Researcher: The target is a Geobacillus protein annotated as containing a glycosyl hydrolase family 38 C-terminal beta sandwich domain, and the binder is a nanobody.

Target sequence: MRTPTTQESHGFSRVECQNPAPKATAAAFQWNKPLSGVFRTNLNEEPLASLTVDEHGTFAVEVKPNEVQTVLVVDKE

Starting nanobody: QLQLVESGGGLVQAGGSMRLSCAASRNIRYYLMGWHRQAPGKQRELVAKIVRDVTTYADSVKGRFTISRDNTKNTVYLQMNSLKVEDTAVYYCAALGVRTFGDYWGQGTQVTVSS

Where does the nanobody sit?

Modeller: On beta strands and their adjoining loops. The target offers hydrophobic Phe12, Phe39, Leu48 and Leu72, alongside polar Ser9 and His10 and acidic Glu45, Glu46 and Glu77. Numbering is sequential along each chain, with no antibody scheme. Every structure and binding effect here is computed, not measured.

Researcher: The binder's Tyr30 in CDR1 touches target Pro47, and its Val51 in CDR2 touches target Phe12 and Phe39. Would mutating tyrosine 30 to arginine and valine 51 to isoleucine make it better?

Modeller: Probably not; predicted binding is worse. No reliable pose emerges, so contacts cannot explain the loss or assign it to either mutation.

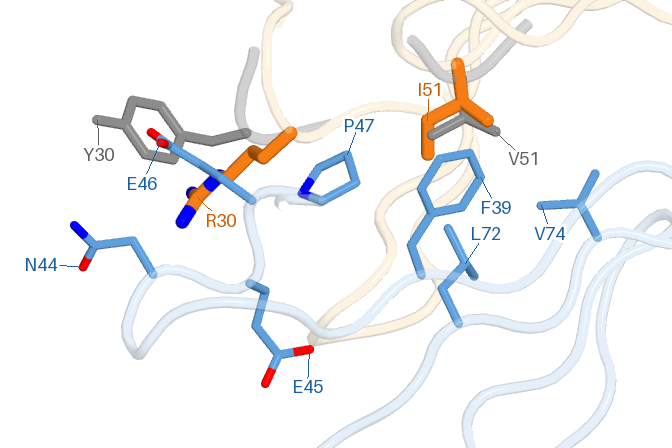
Tyrosine 30 to arginine and valine 51 to isoleucine, old side chains gray and new ones orange, with target residues including Phe39 and Pro47 in blue. Throughout, dashed lines are the polar contacts of just the one model drawn; a bond that most other predictions lack is treated as absent in the text.

Researcher: In CDR3, Phe101 lies against target Gln7, Ser9, Phe12, Arg14 and Leu72. What is your verdict on phenylalanine 101 to leucine with valine 51 to threonine: help, hindrance or neither?

Modeller: A large predicted hindrance, with no dependable pose. Leucine may cover less than the ring, and threonine brings a hydroxyl into hydrophobic surroundings, but their effects are inseparable. The starting design stays.

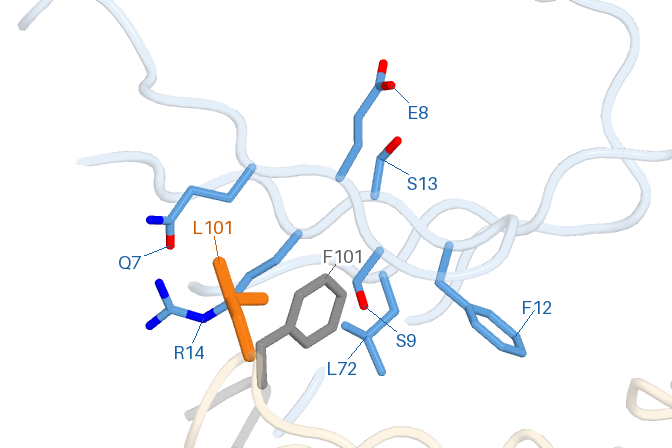
Phenylalanine 101 to leucine, with target Gln7, Phe12, Arg14 and Leu72.

Researcher: Ala94, at the base of CDR3, only grazes target His10. Does alanine 94 to threonine improve binding?

Modeller: Yes, predicted binding goes up. Thr94 rests against that histidine, probably filling spare room. CDR1 also shifts from target Pro47 toward Glu46, with which binder Arg29 forms a salt bridge. This becomes the best design so far.

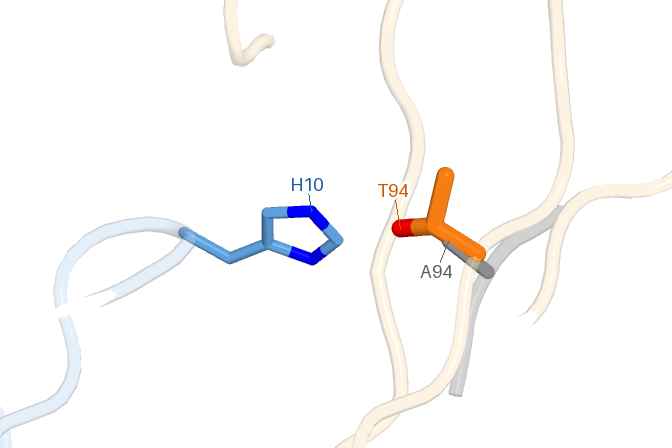
Alanine 94 to threonine, beside target His10.

Researcher: In that design, CDR3's Arg99 makes a salt bridge with target Glu45, and its backbone hydrogen-bonds to target Arg14. With arginine 99 to phenylalanine, does the binder hold on as well?

Modeller: No, it is predicted to hold on far less well. Its placement is uncertain, so I can only suggest that a broad, rigid ring fits poorly where a more flexible side chain can settle.

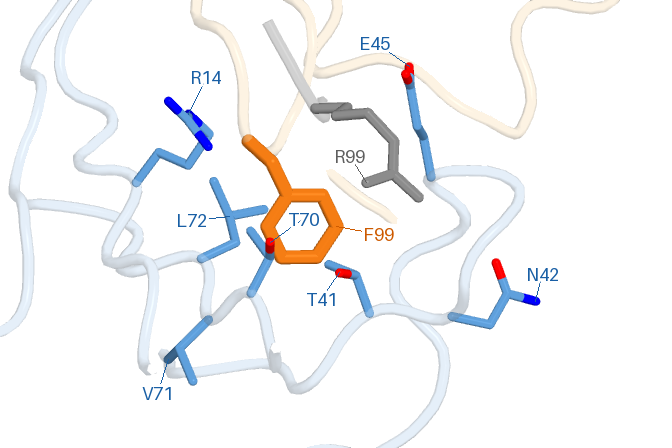
Arginine 99 to phenylalanine, laid onto the earlier design's pose, with target Arg14, Asn42 and Glu45.

Researcher: The binder's Tyr30 now touches target Glu46, while Leu96 in CDR3 nestles against target Ser9, His10 and Phe12. Would tyrosine 30 to phenylalanine with leucine 96 to glycine be an improvement?

Modeller: Probably not; the prediction looks worse. Phe30 reaches target Glu46 and Leu48, but Gly96 makes no lasting contact, and binder His36 and Thr94 both lose target His10. Removing the leucine plausibly loosens that region, though the mutations are not separated.

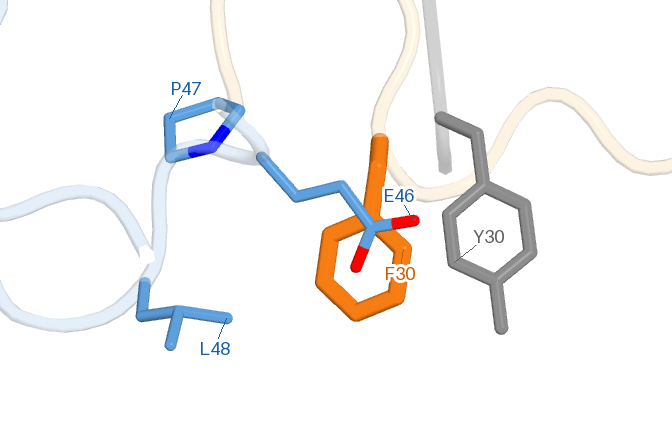
Tyrosine 30 to phenylalanine, with the old binder laid onto the new pose, near target Glu46, Pro47 and Leu48.

Researcher: Binder Arg99 pairs with target Glu45, and binder Phe101 spans the strands carrying target Gln7 and Arg14. Is arginine 99 to aspartate with phenylalanine 101 to methionine a help, a hindrance or neither?

Modeller: A severe hindrance, as modelled, and no pose is trustworthy. Aspartate might repel target Glu45, and methionine lacks the ring's flat face; either could contribute.

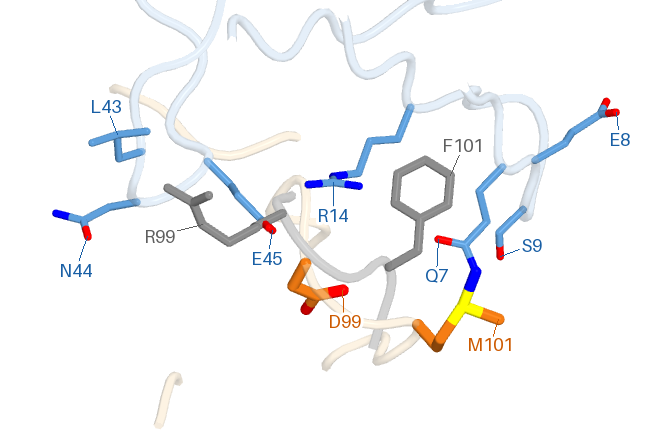
Arginine 99 to aspartate and phenylalanine 101 to methionine, with target Gln7, Arg14 and Glu45.

Researcher: Thr56 in CDR2 touches target Lys76, and binder Leu96 still meets target Ser9, His10 and Phe12. Does threonine 56 to aspartate with leucine 96 to alanine strengthen binding?

Modeller: No, computed binding is worse. Asp56 hydrogen-bonds to target Ser36 and the backbone of Glu77, though it sits near that glutamate's like charge. Ala96 merely brushes target His10. The lost packing may outweigh the new bonds.

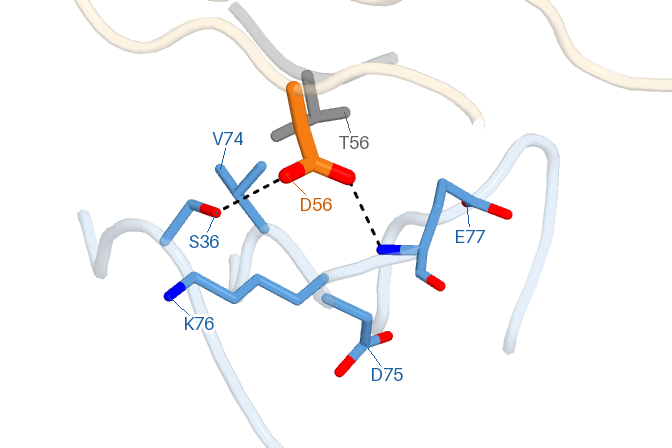
Threonine 56 to aspartate, with target Ser36, Lys76 and Glu77.

Researcher: So the binder keeps Thr56 against target Lys76. Its Gly97 in CDR3 has no consistent target contact. With threonine 56 to aspartate and glycine 97 to alanine, does it hold on as well as before?

Modeller: Yes, and it is predicted to hold even better. Asp56 makes those same hydrogen bonds, this time with Leu96 intact. Target Glu77 also gains a salt bridge with binder Lys49, perhaps easing the repulsion, and contact with framework Leu46. Ala97 stays off the target but might stiffen the loop. Neither mutation earns sole credit, and both join Thr94 in the best design so far.

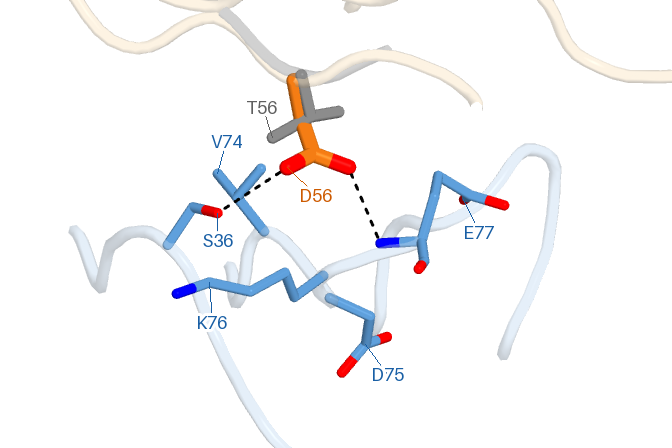
Threonine 56 to aspartate, among target Ser36, Val74, Asp75, Lys76 and Glu77.

Researcher: Leu32 in CDR1 contacts target Phe12 and Leu72, sharing that phenylalanine with binder Leu96. Would leucine 32 to tyrosine and leucine 96 to histidine make a better binder?

Modeller: Probably not; it looks far worse in the prediction, with no settled pose. Bulkier, more polar rings may not fit around target Phe12.

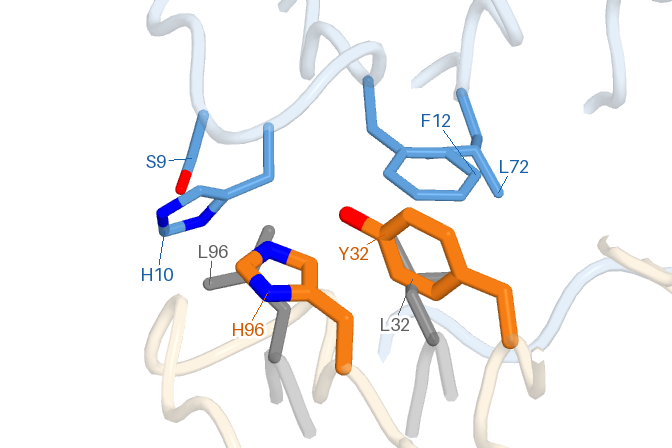
Leucine 32 to tyrosine and leucine 96 to histidine, with target Ser9, His10, Phe12 and Leu72.

Researcher: Asp103 in CDR3 hydrogen-bonds to target His10, which binder Leu96 also touches. How do you judge leucine 96 to glutamate with aspartate 103 to threonine?

Modeller: A major hindrance to predicted binding. Glu96 hydrogen-bonds to target Ser9, but Thr103 only touches target His10, and binder Thr94 and Trp105 lose that histidine. The new bond probably cannot repay the disrupted packing and the cost of partly burying a charge.

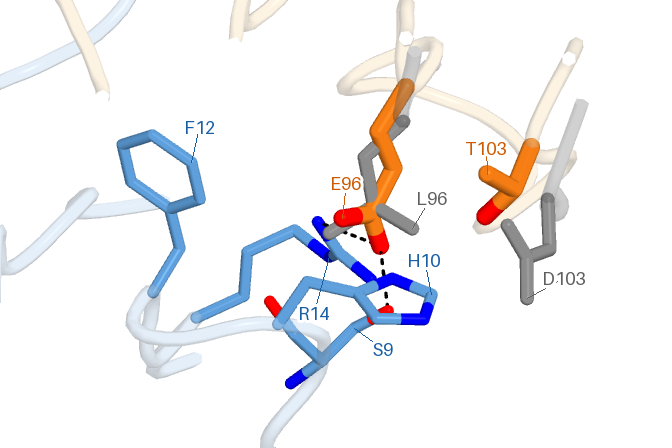
Leucine 96 to glutamate and aspartate 103 to threonine, with target Ser9, His10, Phe12 and Arg14.

Researcher: Ala58 in CDR2 skims target Glu77, while binder Phe101 covers target Gln7 through Ser9, Phe12 through Arg14, and Leu72. Does alanine 58 to threonine with phenylalanine 101 to threonine bind better?

Modeller: No, it is expected to bind worse. Thr58 remains marginal, and Thr101 scarcely reaches target Gln7 and Arg14. Losing the ring's coverage is the likelier cause, despite new hydrogen bonds elsewhere.

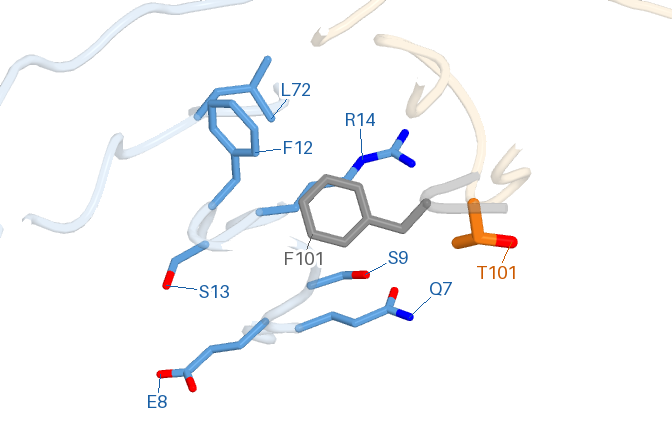
Phenylalanine 101 to threonine, with target Gln7, Phe12, Arg14 and Leu72.

Researcher: Take leucine 96 to alanine alone, shortening the side chain that meets target Ser9, His10 and Phe12. Does that design keep its grip?

Modeller: No, its predicted grip is far weaker. Ala96 hardly reaches target His10, and binder Val98 loses target Leu72. This isolates the leucine's importance, which probably lies in filling the space beside the histidine loop and supporting CDR3.

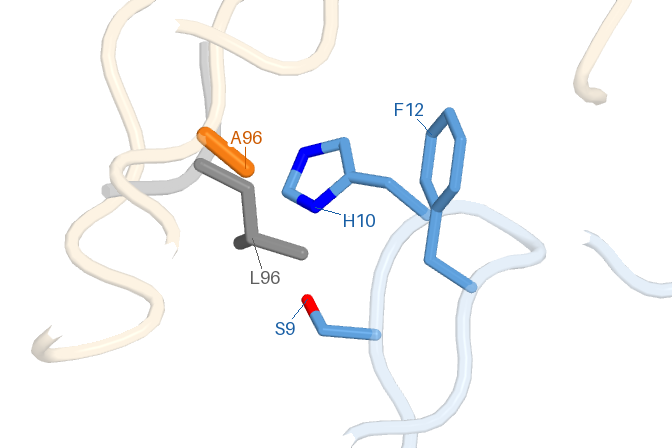
Leucine 96 to alanine, with target Ser9, His10 and Phe12.

Researcher: Val54 in CDR2 sits against target Ser36, Phe39 and Val74. Binder Arg99 now touches target Glu45 and retains its backbone bond to target Arg14. Would valine 54 to isoleucine with arginine 99 to leucine improve the binder?

Modeller: Probably, yes; predicted binding improves. Ile54 meets the same residues with a larger hydrophobic side chain. Leu99 keeps the backbone bond and leans on target Leu43, so a positive charge is apparently dispensable here. Better hydrophobic packing at either position could explain the gain. Both enter the best design so far.

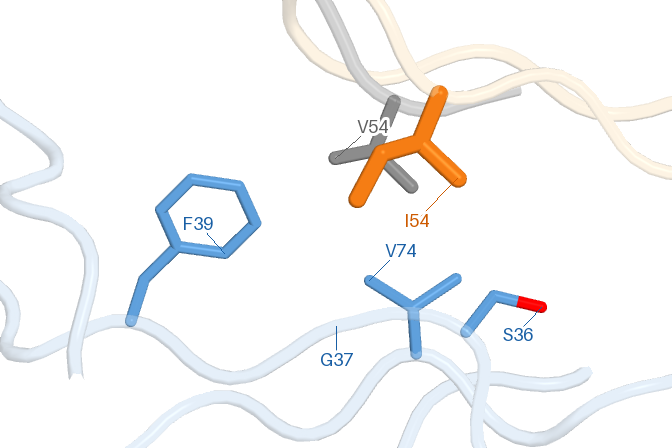
Valine 54 to isoleucine, with target Ser36, Gly37, Phe39 and Val74.

Researcher: Arg52 in CDR2 touches target Phe39, forms a salt bridge with target Glu46 and hydrogen-bonds to target Leu48's backbone. Binder Phe101 still covers the patch around target Phe12. Does arginine 52 to aspartate with phenylalanine 101 to methionine help, hinder or do neither?

Modeller: It greatly hinders modelled binding. Asp52 retains only target Phe39, while Met101 keeps target Gln7, Ser9 and Arg14 but loses Phe12, Ser13 and Leu72. Both the lost charge pairing and the reduced coverage could matter.

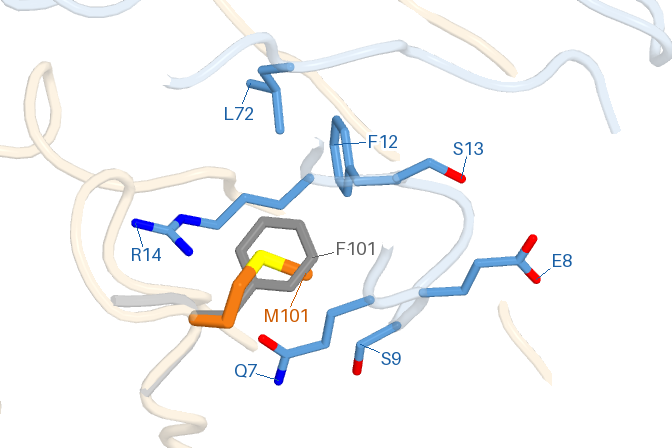
Phenylalanine 101 to methionine, with target Gln7, Ser9, Phe12, Arg14 and Leu72.

Researcher: Binder Ile54 meets target Ser36, Phe39 and Val74, and CDR3's Val98 meets target Thr41 and Leu48. Does isoleucine 54 to glutamate with valine 98 to asparagine increase binding?

Modeller: No, predicted binding falls sharply, without a credible pose. Both mutations put polar groups against largely hydrophobic surfaces, probably costing them favorable contact with water.

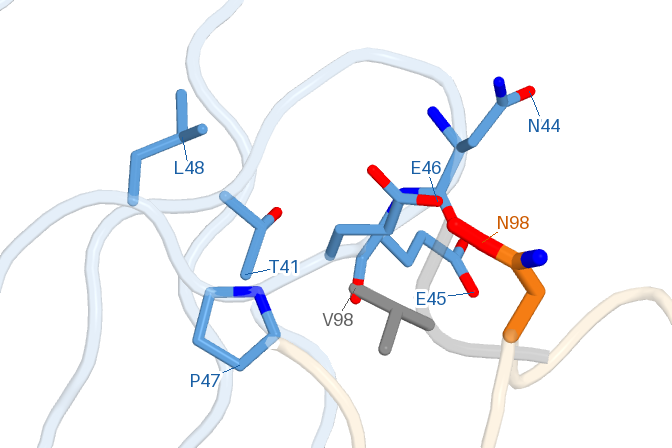
Valine 98 to asparagine, with target Thr41, Glu46 and Leu48.

Researcher: Binder Leu32 touches target Phe12 and Leu72. Lys49 in CDR2 contacts target Phe12, bonds to the backbones of target Gly11 and Asp75, and pairs with target Glu77. With leucine 32 to tryptophan and lysine 49 to tyrosine, does it hold on as well?

Modeller: No, the computed hold is much weaker, and no clear pose emerges. The large rings may crowd target Phe12, and tyrosine cannot replace lysine's charge.

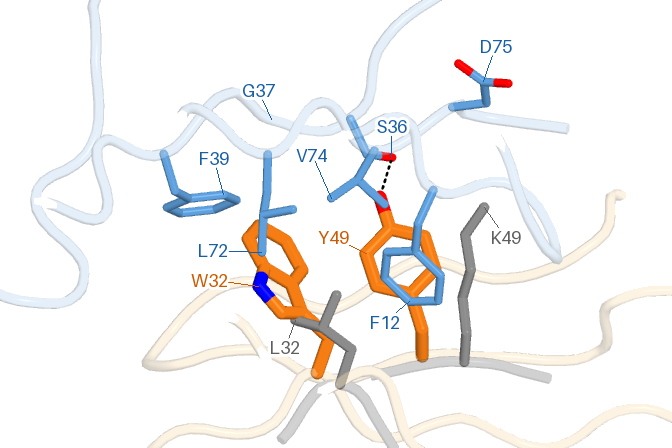
Leucine 32 to tryptophan and lysine 49 to tyrosine, with target Phe12, Phe39, Leu72 and Asp75.

Researcher: Which design is best overall?

Modeller: The one combining valine 54 to isoleucine, threonine 56 to aspartate, alanine 94 to threonine, glycine 97 to alanine and arginine 99 to leucine. It is predicted to bind far better than the start, with a confidently modelled interface.

Final sequence: QLQLVESGGGLVQAGGSMRLSCAASRNIRYYLMGWHRQAPGKQRELVAKIVRDITDYADSVKGRFTISRDNTKNTVYLQMNSLKVEDTAVYYCTALAVLTFGDYWGQGTQVTVSS

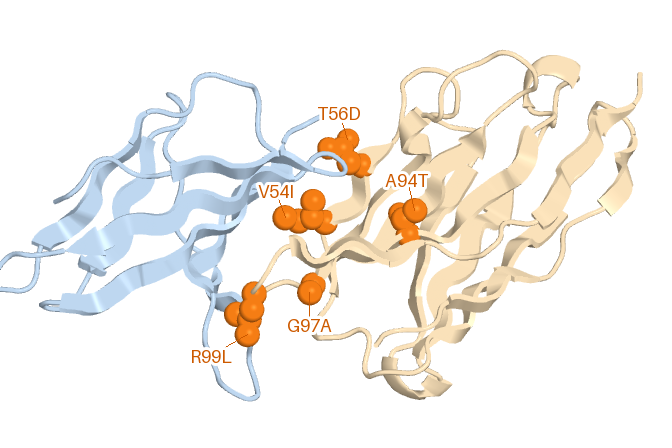
The final complex, target pale blue and binder pale orange, with side chains that differ from the start as orange spheres.

Researcher: What does this target want from a binder?

Modeller: The predictions favor leucine at binder position 96, beside target Ser9 and His10, and phenylalanine at 101 across the target's strands, although Phe101 is only ever changed alongside another residue. They favor threonine at 94 against target His10, and medium-sized aliphatic side chains at binder positions 32, 54, 98 and 99.

Around that packing, they favor binder Lys49 and Arg52 facing target Glu77 and Glu46, and binder Asp56 bonding to target Ser36, accompanied by Ala97 in CDR3. Much of this rests on paired mutations. The clearest things to avoid are shrinking Leu96 and putting phenylalanine at 99. More tentatively, avoid crowding target Phe12, reversing the charge of binder Arg52, or making the hydrophobic contacts polar.